The target is the bacterial glycine cleavage system H protein.

Target sequence: MKYTEEHEWLRVEDDVVVVGITAHASEQLGDVVFVELPEVGTEVSKDDDAVVIESVKAASDILSPLDGEIVEVNEVLADEPGKVNEDPEGDAWFFKIKASDPSQMDDYMDEAAYKKFIG

Starting antibody Fv, with its heavy (H:) and light (L:) chains each numbered sequentially: VH: QVQLVQSGPEVKKPGASVKVSCKASGYSIRLRYFSWVRQAPGQGLEWLGWIYAFRGETNYAQKFQGRVTMTTDTSTSTASMELRSLRSDDTAVYYCARIRILFGPKGPGDLPKLLDPWGQGTLVTVSS VL: DIQMTQSPVSLSASVGDRVTITCRASQSIGSNLNWYQQKPGRAPKLLIYYASRLHTGGPSRFSGRGSETEFSLTISSLQPEDFATYYCQQSYSDRWTFGQGTKLEIK

A model of the two together, with the target as the first chain:
């Protein structure tokens, strides 16, 4: 499992990477009231906008951590955005991406490094 | 890739109003924040305010309170700023910029905010 | 409003030099400080955000540090394209403010 400095987690699942936000990020946001998911089939580059989350504090951008194609989105979040607070690292994944350059994962943190990064 | 394209230069007389528009290409602005910043000739950057497109919420710099109105039109992906009661010292390049709100590394409620990208700028000249 | 004071106002330097520009806030702003680069006739560009985070695609010779009231931007080995005006900006308060700018000129 890999982690970004933008508090995304990345899990390899067969030939795709599943992306969500960490519990740390979910706690920073507060109550999530709206999730705007990307369109399936969208081609993205690393650091392109992918998801928008509106919480009681603000509307924040979730960026794509990888170059690739969005192949699946978690549609339940559009109807039940509070799942991002309830199970951010499990059921509340945002999207699955088919990476065009899997080596981009090599620079991201493992869990130990991420825990040290957030303190 | 996000681009912000602004309306063309304006020449105005003192007392008039000007409306500068900023069109976001390649995406919806619905859940986005935009800021306006100006730069008088040979001077630094001066923040005018921001708007949240979805809810229409605005926050204006004290200096411009009462003279500035910011709006958005999500159907055309456009943010606009109107400055009223123009004076000669309002001569400046006016920039729009998208506000990005990201996650901070530590602590509750610490959401970094930054201006990226910026539009190309719109020169507004106020002269008699 | 929070005042942002940059130093120096201008400086001359040669290609290859190490350059440091400072920014002081009139009250604590945590790490809520951004740096922008502006070339003549061009819009500003984000360079550093949250005091020390290099914007994606930015040259690694740029680094930022500091917190609370004292911040700096360092260019480790100046390149010809780095001659520009640099602005710090706080995003801590409801009303954002910029420093007055630091013009970096070729010697």
């Amino acid at each position: 499992m890999k982690y970004t400095e933008e508090h995304e987690w990345l899990r390899v699942e067969d030939d795709v990477v599943v992306v969500g936000i960490t519990a740390h990020a979910s706690e920073q946001l507060g109550d999530v009231v709206f999730v705007e998911l990307p369109e399936v089939g969208t081609e993205v580059s690393k650091d392109d906008d992918a998801v928008v989350i509106e919480s009681v504090k603000a509307a924040s951008d979730i960026l794509s951590p990888l170059d690739g194609e969005i192949v699946e989105v978690n549609e339940v979040l559009a109807d039940e955005p509070g799942k991002v607070n309830e199970d951010p690292e499990g059921d509340a994944w945002f999207f699955k991406i088919k990476a065009s350059d899997p080596s981009q994962m090599d620079d991201y943190m493992d869990e130990a490094a991420y825990k040290k990064f957030i303190g | 890739q996000v681009q912000l394209v602004q309306s063309g230069p304006e020449v105005k007389k003192p007392g008039a109003s000007v409306k500068v528009s900023c069109k976001a290409s390649g995406y919806s602005i619905r859940l986005r924040y935009f800021s306006w910043v100006r730069q008088a000739p040979g001077q630094g950057l001066e923040w005018l305010g921001w708007i949240y497109a979805f809810r229409g919420e605005t926050n204006y710099a004290q200096k411009f309170q009462g003279r500035v109105t910011m709006t958005t039109d999500t159907s055309t992906s456009t943010a606009s700023m109107e400055l009223r009661s123009l004076r000669s010292d309002d001569t400046a390049v006016y920039y729009c910029a998208r506000i990005r709100i990201l996650f901070g590394p530590k602590g509750p409620g610490d959401l970094p905010k930054l201006l990226d990208p910026w539009g190309q700028g719109t020169l507004v000249t106020v002269s008699s | 409003d929070i005042q942002m004071t940059q130093s120096p106002v201008s400086l001359s330097a040669s290609v290859g030099d190490r350059v440091t520009i400072t920014c002081r806030a009139s009250q604590s702003i945590g790490s809520n400080l951004n740096w922008y680069q502006q070339k003549p006739g061009r819009a500003p560009k984000l360079l550093i955000y949250y005091a020390s985070r290099l914007h994606t695609g930015g040259p690694s010779r740029f680094s930022g540090r500091g917190s609370e009231t004292e911040f700096s931007l360092t260019i480790s080995s100046l390149q010809p394209e780095d001659f520009a005006t640099y602005y710090c900006q706080q995003s801590y308060s409801d009303r954002w403010t910029f420093g007055q700018g630091t013009k970096l000129e070729i010697k």

All structures and effects on binding here are computed, not measured, and may be mistaken.

The first variant combines H:I101V and H:L111R in CDR-H3 with L:Y49R in the light framework, and it is predicted to boost binding. L:Tyr49 only grazes the target's Glu6, whereas L:Arg49 forms salt bridges with Glu6 and Asp47. H:Arg111 turns a marginal contact with the target's Ser60 into a hydrogen bond. H:Val101 gives up packing on the target's Ala58 but keeps the backbone pairing with Asp61. Long, positively charged side chains plausibly suit this acidic, polar surface, though no single replacement can take the credit. This variant becomes the parent.

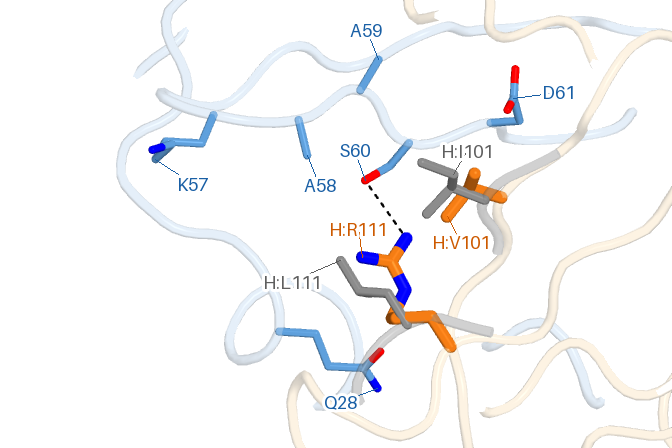
H:I101V and H:L111R, with old side chains in gray, new ones in orange, and target residues including Ala58, Ser60 and Asp61 in blue. These views use one predicted model apiece and draw its polar contacts as dashes; the text goes by what most predictions agree on, which may be fewer bonds.

With H:F54E in CDR-H2 and H:G107N in CDR-H3, the antibody is more likely to bind, by the model. The direct contacts do not explain this: H:Phe54 packs against the target's Glu54, H:Glu54 puts a like charge beside it, and H:107 has no stable contact before or after. Elsewhere, H:Pro105 and H:Pro108 gain contacts with the target's His7, and H:Lys106 with Phe117, so CDR-H3 may sit better despite some losses. Both replacements pass into the parent.

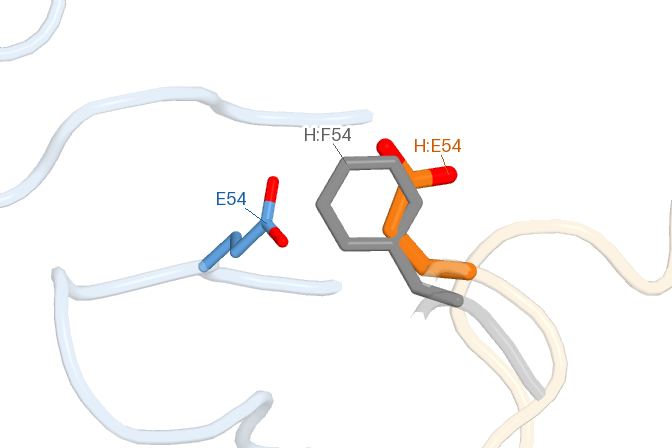
H:F54E beside the target's Glu54.

Pairing H:R30K in CDR-H1 with L:N32H in CDR-L1 leaves predicted binding about the same. H:Arg30 only brushes the target's Phe34 and Glu54, and lysine keeps both the charge and the faint contact with Phe34. Neither residue at L:32 engages the target steadily. There seems to be little at stake in these peripheral changes, and the parent stays.

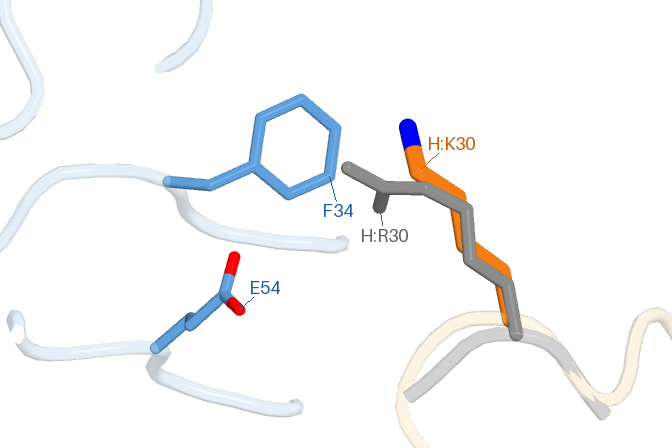
H:R30K with the target's Phe34 and Glu54.

A variant carrying H:L31Y and H:R32Y, both in CDR-H1, is expected to be a much weaker binder. H:Tyr31 still rests on the target's Phe34 and Val52 but loses leucine's contact with Glu54. H:Arg32 has a salt bridge to the target's Glu36, while H:Tyr32 merely skims Asp49. The missing charge is a likely cost, and adjacent bulky rings may also be hard to accommodate. Neither replacement is kept.

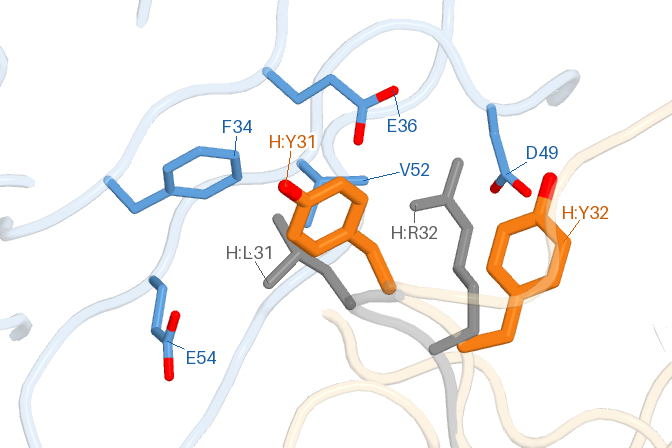
H:L31Y and H:R32Y with the target's Phe34, Glu36, Asp49, Val52 and Glu54.

In CDR-H3, H:R100N together with H:L102F is predicted to diminish binding sharply. H:Arg100 hydrogen-bonds to the backbone of the target's Asp47 and pairs with Asp49; the short, neutral asparagine does neither. The salt bridge from H:Arg98 to the target's Asp61 also disappears. Since H:Phe102 covers the target's Asp61 and Leu63 as leucine does, suspicion falls mainly on the lost arginine. The parent is unchanged.

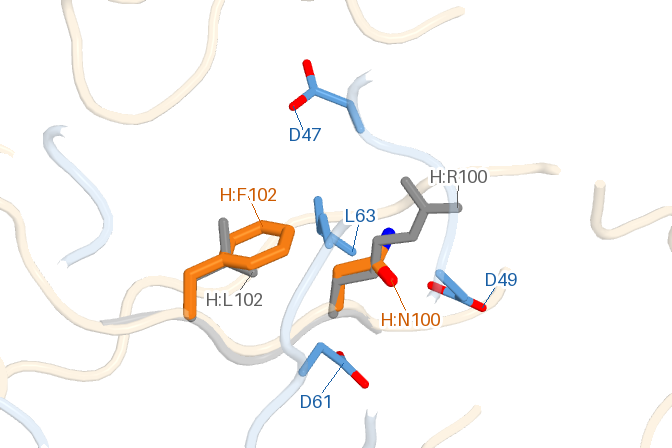
H:R100N and H:L102F with the target's Asp47, Asp49, Asp61 and Leu63.

Next, H:F103Y in CDR-H3 and L:T56H in CDR-L2 make binding less likely, by the model. H:Phe103 lies against a hydrophobic patch of the target formed by Ile21, Ala25, Leu29 and Ile62. Tyrosine retains only Ala25 and Ile62, perhaps because its hydroxyl is poorly suited to nonpolar surroundings. L:His56 packs against the target's Lys46 and Asp47 and bonds to Asp47 through its backbone, so its effect is harder to read. The variant is set aside.

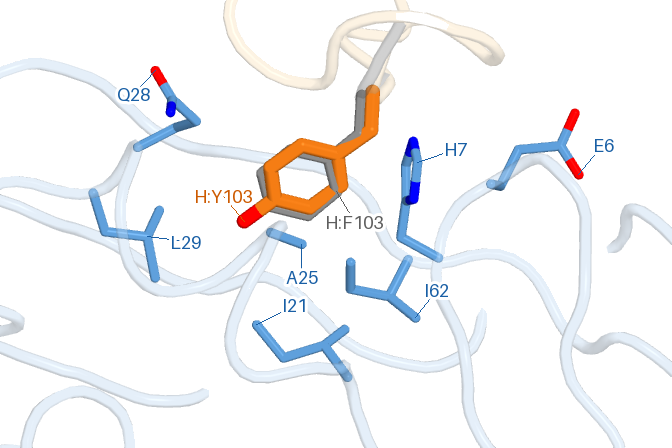
H:F103Y among target residues including Ile21, Ala25, Leu29 and Ile62.

The CDR-H3 replacements H:R100N, H:P108N and H:R111Q are expected to give a far weaker binder. Again H:Asn100 cannot reproduce arginine's bonds to the target's Asp47 and Asp49. H:Pro108 nestles against the target's His7, His24, Ala25 and Gln28, but asparagine there holds no lasting contact, and nearby H:Pro105 and H:Lys106 lose contacts too. H:Gln111 preserves the hydrogen bond to the target's Ser60, which points toward the other replacements, although its lost charge could matter. None is carried forward.

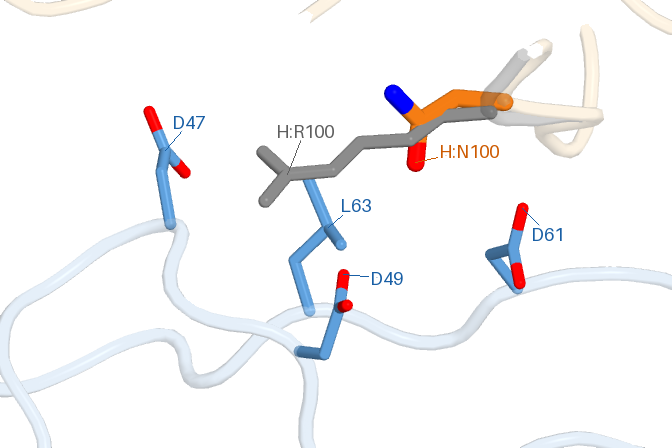
H:R100N with the target's Asp47, Asp49, Asp61 and Leu63.

Combining H:Y33T in CDR-H1 with H:P105S in CDR-H3 is predicted to diminish binding. The ring of H:Tyr33 rests on the target's Ala59, which the smaller threonine no longer reaches, and H:Tyr52 loses its hydrogen bond to the target's Glu54. H:Ser105 keeps the backbone bond to the target's His7 and adds one to His24. This and other new contacts apparently do not make up for losing the ring, proline's rigidity, or both. The parent stands.

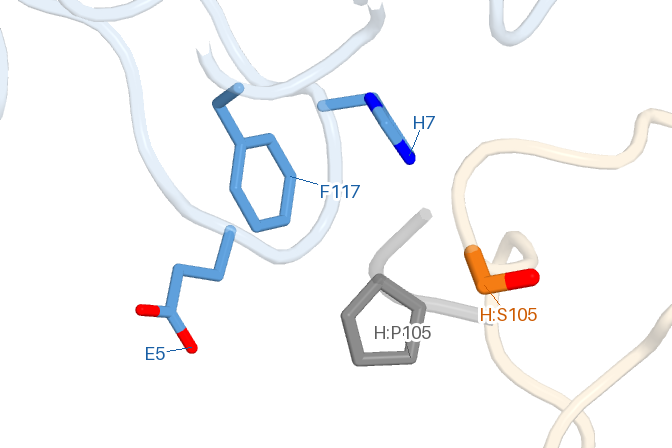
H:P105S with the target's Glu5, His7 and Phe117.

By the model, a variant with H:R98H and H:P108K in CDR-H3 is less likely to bind. H:Arg98 bridges the target's Asp49 and Asp61, whereas histidine, shorter and mostly uncharged, hardly reaches Asp49. H:Lys108 trades proline's packing for a glancing contact with the target's Gln28. Around the target's Glu54, bonds from H:Tyr52 and H:Arg55 give way to a salt bridge from H:Arg30. Either replacement could account for the decline, and both are dropped.

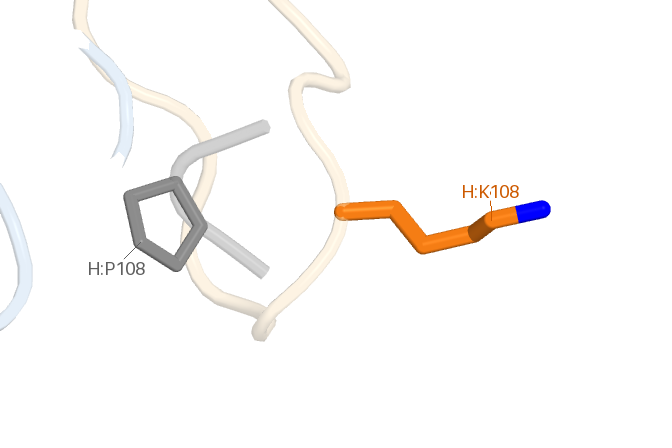
H:P108K, with the old binder laid onto the new pose and no target residue close enough to draw.

Introducing H:L102W in CDR-H3 and L:R53Q in CDR-L2 is predicted to diminish binding greatly. H:Leu102 lies on the target's Asp61 and Leu63; tryptophan leaves them and hydrogen-bonds to Glu6, which suggests that it is too large for the original spot. Meanwhile L:Gln53 loses arginine's salt bridge to the target's Glu5. The new hydrogen bond seems a poor exchange for packing and charge pairing, and the parent is retained.

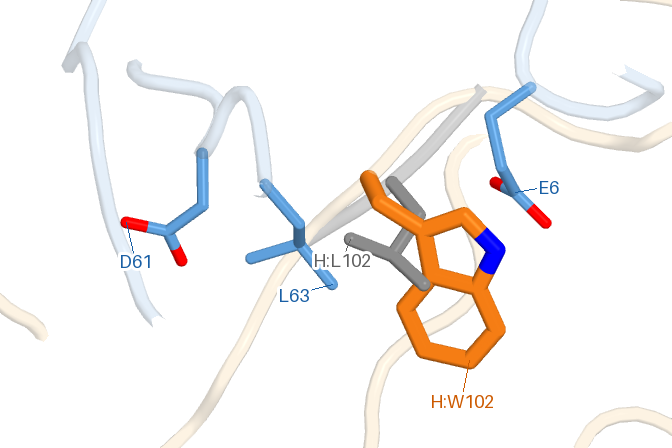
H:L102W with the target's Glu6, Asp61 and Leu63.

When H:R32Q and H:Y33T in CDR-H1 join the framework replacement L:R49L, a much weaker binder is expected. None of the new side chains holds on to the target. The salt bridges from H:Arg32 to the target's Glu36 and from L:Arg49 to its Glu6 and Asp47 vanish, along with the packing of H:Tyr33 on its Ala59. The losses cannot be separated, but they fit a surface that favors positive charge. This variant is discarded.

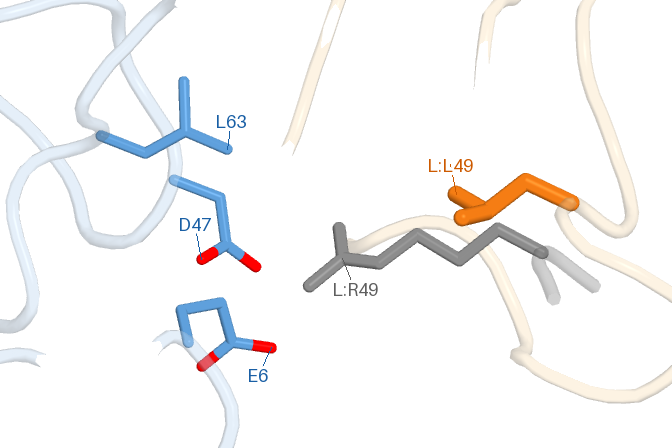
L:R49L with the target's Glu6, Asp47 and Leu63.

A variant with H:F103L and H:K106S in CDR-H3 and L:H55Q in CDR-L2 is about as likely to bind as the parent, by the model. H:Leu103 keeps the target's Leu29 and Ile62 while giving up Ile21 and Ala25, so a smaller hydrophobic side chain appears tolerable in this combination. H:Ser106 loses lysine's packing on the target's Phe117, and L:Gln55 loses a faint touch on Asp47. A new hydrogen bond from H:Arg111 to the target's Ser55 may compensate. The parent remains.

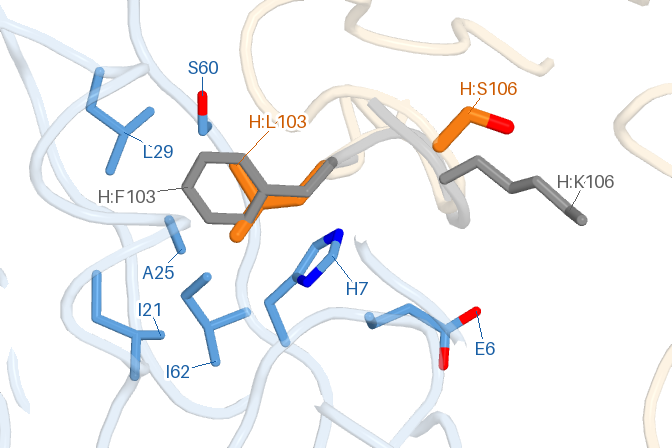
H:F103L and H:K106S with target residues including Ile21, Ala25, Leu29 and Ile62.

Taken together, H:P112I in CDR-H3 and L:H55Q in CDR-L2 are predicted to boost binding. Neither new residue contacts the target steadily, so the effect is presumably indirect. H:Phe103 adds packing on the target's Ser60, H:Lys106 exchanges its contact with Phe117 for a backbone bond to His24, and L:Arg49 loses its bridge to Asp47. Removing proline may let the loop settle differently, but H:P112I is not tested alone. This variant becomes the parent.

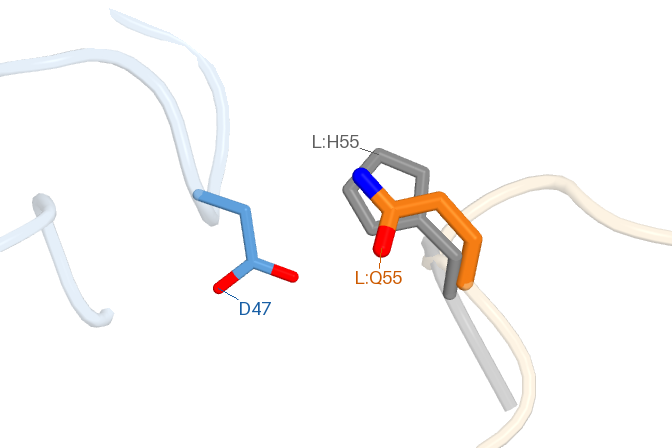
L:H55Q near the target's Asp47.

On this parent, H:R32I in CDR-H1 and H:P105S in CDR-H3 are expected to yield a weaker binder. Isoleucine cannot replace the salt bridge from H:Arg32 to the target's Glu36. H:Ser105 maintains the backbone bond to the target's His7 but gives up proline's packing on Phe117, which H:Lys106 takes over, and H:Gly104 loses its own bond to His7. Lost charge and a looser loop are both plausible causes. The replacements are not kept.

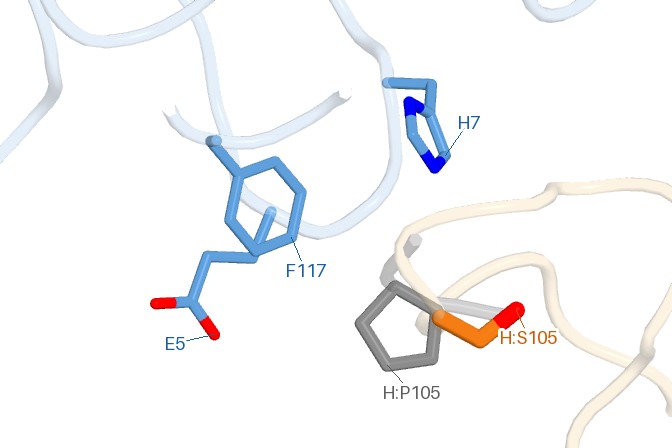
H:P105S alongside the target's Glu5, His7 and Phe117.

H:L31K in CDR-H1 plus H:Y52R in CDR-H2 lowers the modelled likelihood of binding. Both new residues form salt bridges with the target's Glu54. However, H:Lys31 loses leucine's packing on the target's Val52, and H:Arg52 loses tyrosine's on Ala59. In the parent, H:Arg55 already pairs with that glutamate, so further positive charge may add too little to repay the lost nonpolar contact. The parent stays in place.

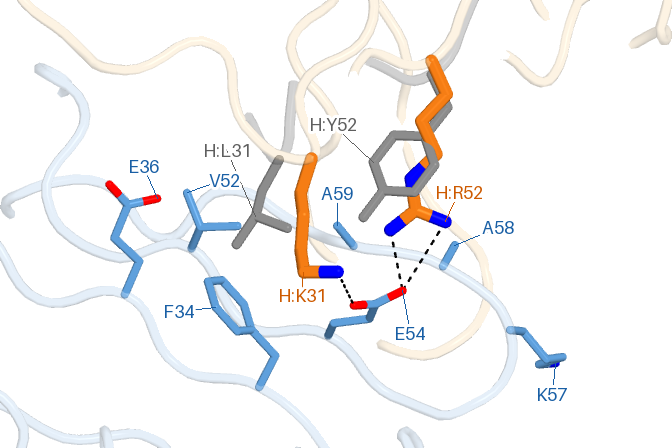
H:L31K and H:Y52R with target residues including Phe34, Val52, Glu54 and Ala59.

The adjacent CDR-H3 replacements H:L102I and H:F103G are predicted to diminish binding. H:Ile102 keeps the target's Leu63 but not Asp61. Glycine has no side chain to cover the hydrophobic patch under H:Phe103, and H:Pro108 also comes away from the target's His7, His24 and Ala25. This suggests that a side chain at H:103 helps position the surrounding loop. The variant is not adopted.

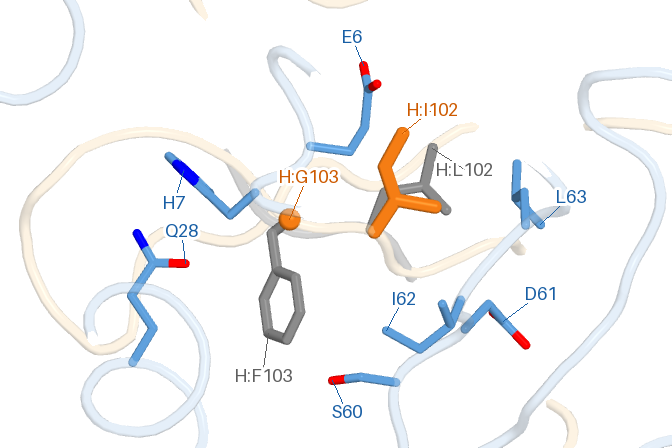
H:L102I and H:F103G with target residues including His7, Asp61, Ile62 and Leu63.

With H:F103M and H:G104L in CDR-H3, the design is expected to bind more weakly. Methionine keeps the target's Ala25 and Leu29 and adds His7, but loses Ile21, Ser60 and Ile62. H:Leu104 preserves glycine's backbone bond to the target's His7. The flexible methionine may fill the patch less well, or leucine may restrict a bend that glycine allows. The parent is kept.

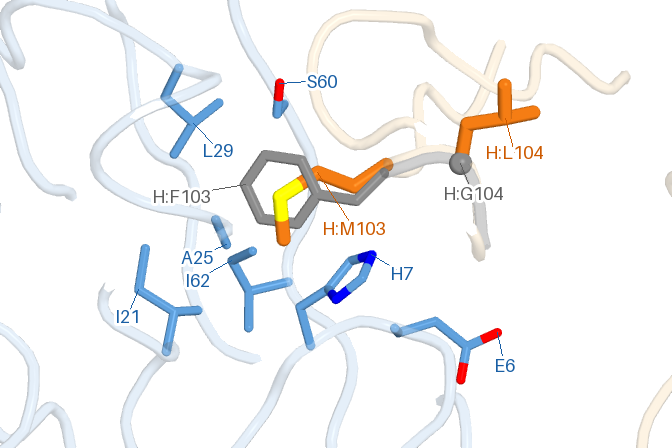
H:F103M and H:G104L with target residues including His7, Ile21, Ala25, Leu29 and Ile62.

The best design overall carries H:F54E, H:I101V, H:G107N, H:L111R, H:P112I, L:Y49R and L:H55Q. It is expected to be a much stronger binder than the starting antibody, and its interface is predicted with confidence.

Final design: VH: QVQLVQSGPEVKKPGASVKVSCKASGYSIRLRYFSWVRQAPGQGLEWLGWIYAERGETNYAQKFQGRVTMTTDTSTSTASMELRSLRSDDTAVYYCARIRVLFGPKNPGDRIKLLDPWGQGTLVTVSS VL: DIQMTQSPVSLSASVGDRVTITCRASQSIGSNLNWYQQKPGRAPKLLIRYASRLQTGGPSRFSGRGSETEFSLTISSLQPEDFATYYCQQSYSDRWTFGQGTKLEIK

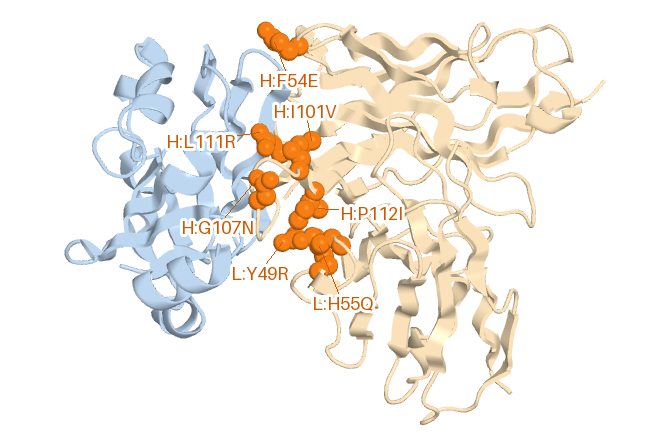
The whole final complex, with the target in pale blue, the binder in pale orange, and side chains that differ from the start as orange spheres.

For this target, the predictions favor arginines that reach its acidic residues: H:32 for Glu36, H:55 for Glu54, H:98 and H:100 for the region around Asp49 and Asp61, and L:49 and L:53 for Glu5 and Glu6. Every large predicted loss includes the removal of an arginine from this set, though always alongside other replacements.

They also favor nonpolar packing from CDR-H3. Phenylalanine at H:103 suits the target's Ile21, Ala25, Leu29 and Ile62, with leucine tolerated in one combination. H:Leu102 covers the target's Leu63, H:Pro108 meets the helix bearing His24 and Gln28, and the loop's backbone bonds to His7 and Asp61, while H:Arg111 supplies a polar partner for Ser60. Outside that loop, H:Leu31 fits the target's Phe34 and Val52, and H:Tyr33 and H:Tyr52 rest on its Ala59.

The predictions argue against neutralizing the paired arginines, placing tryptophan at H:102, making H:103 more polar or removing its side chain, shrinking H:Tyr33, and replacing H:Pro105 or H:Pro108. Even on this acidic target, they disfavor extra positive charge around Glu54 when it costs existing packing.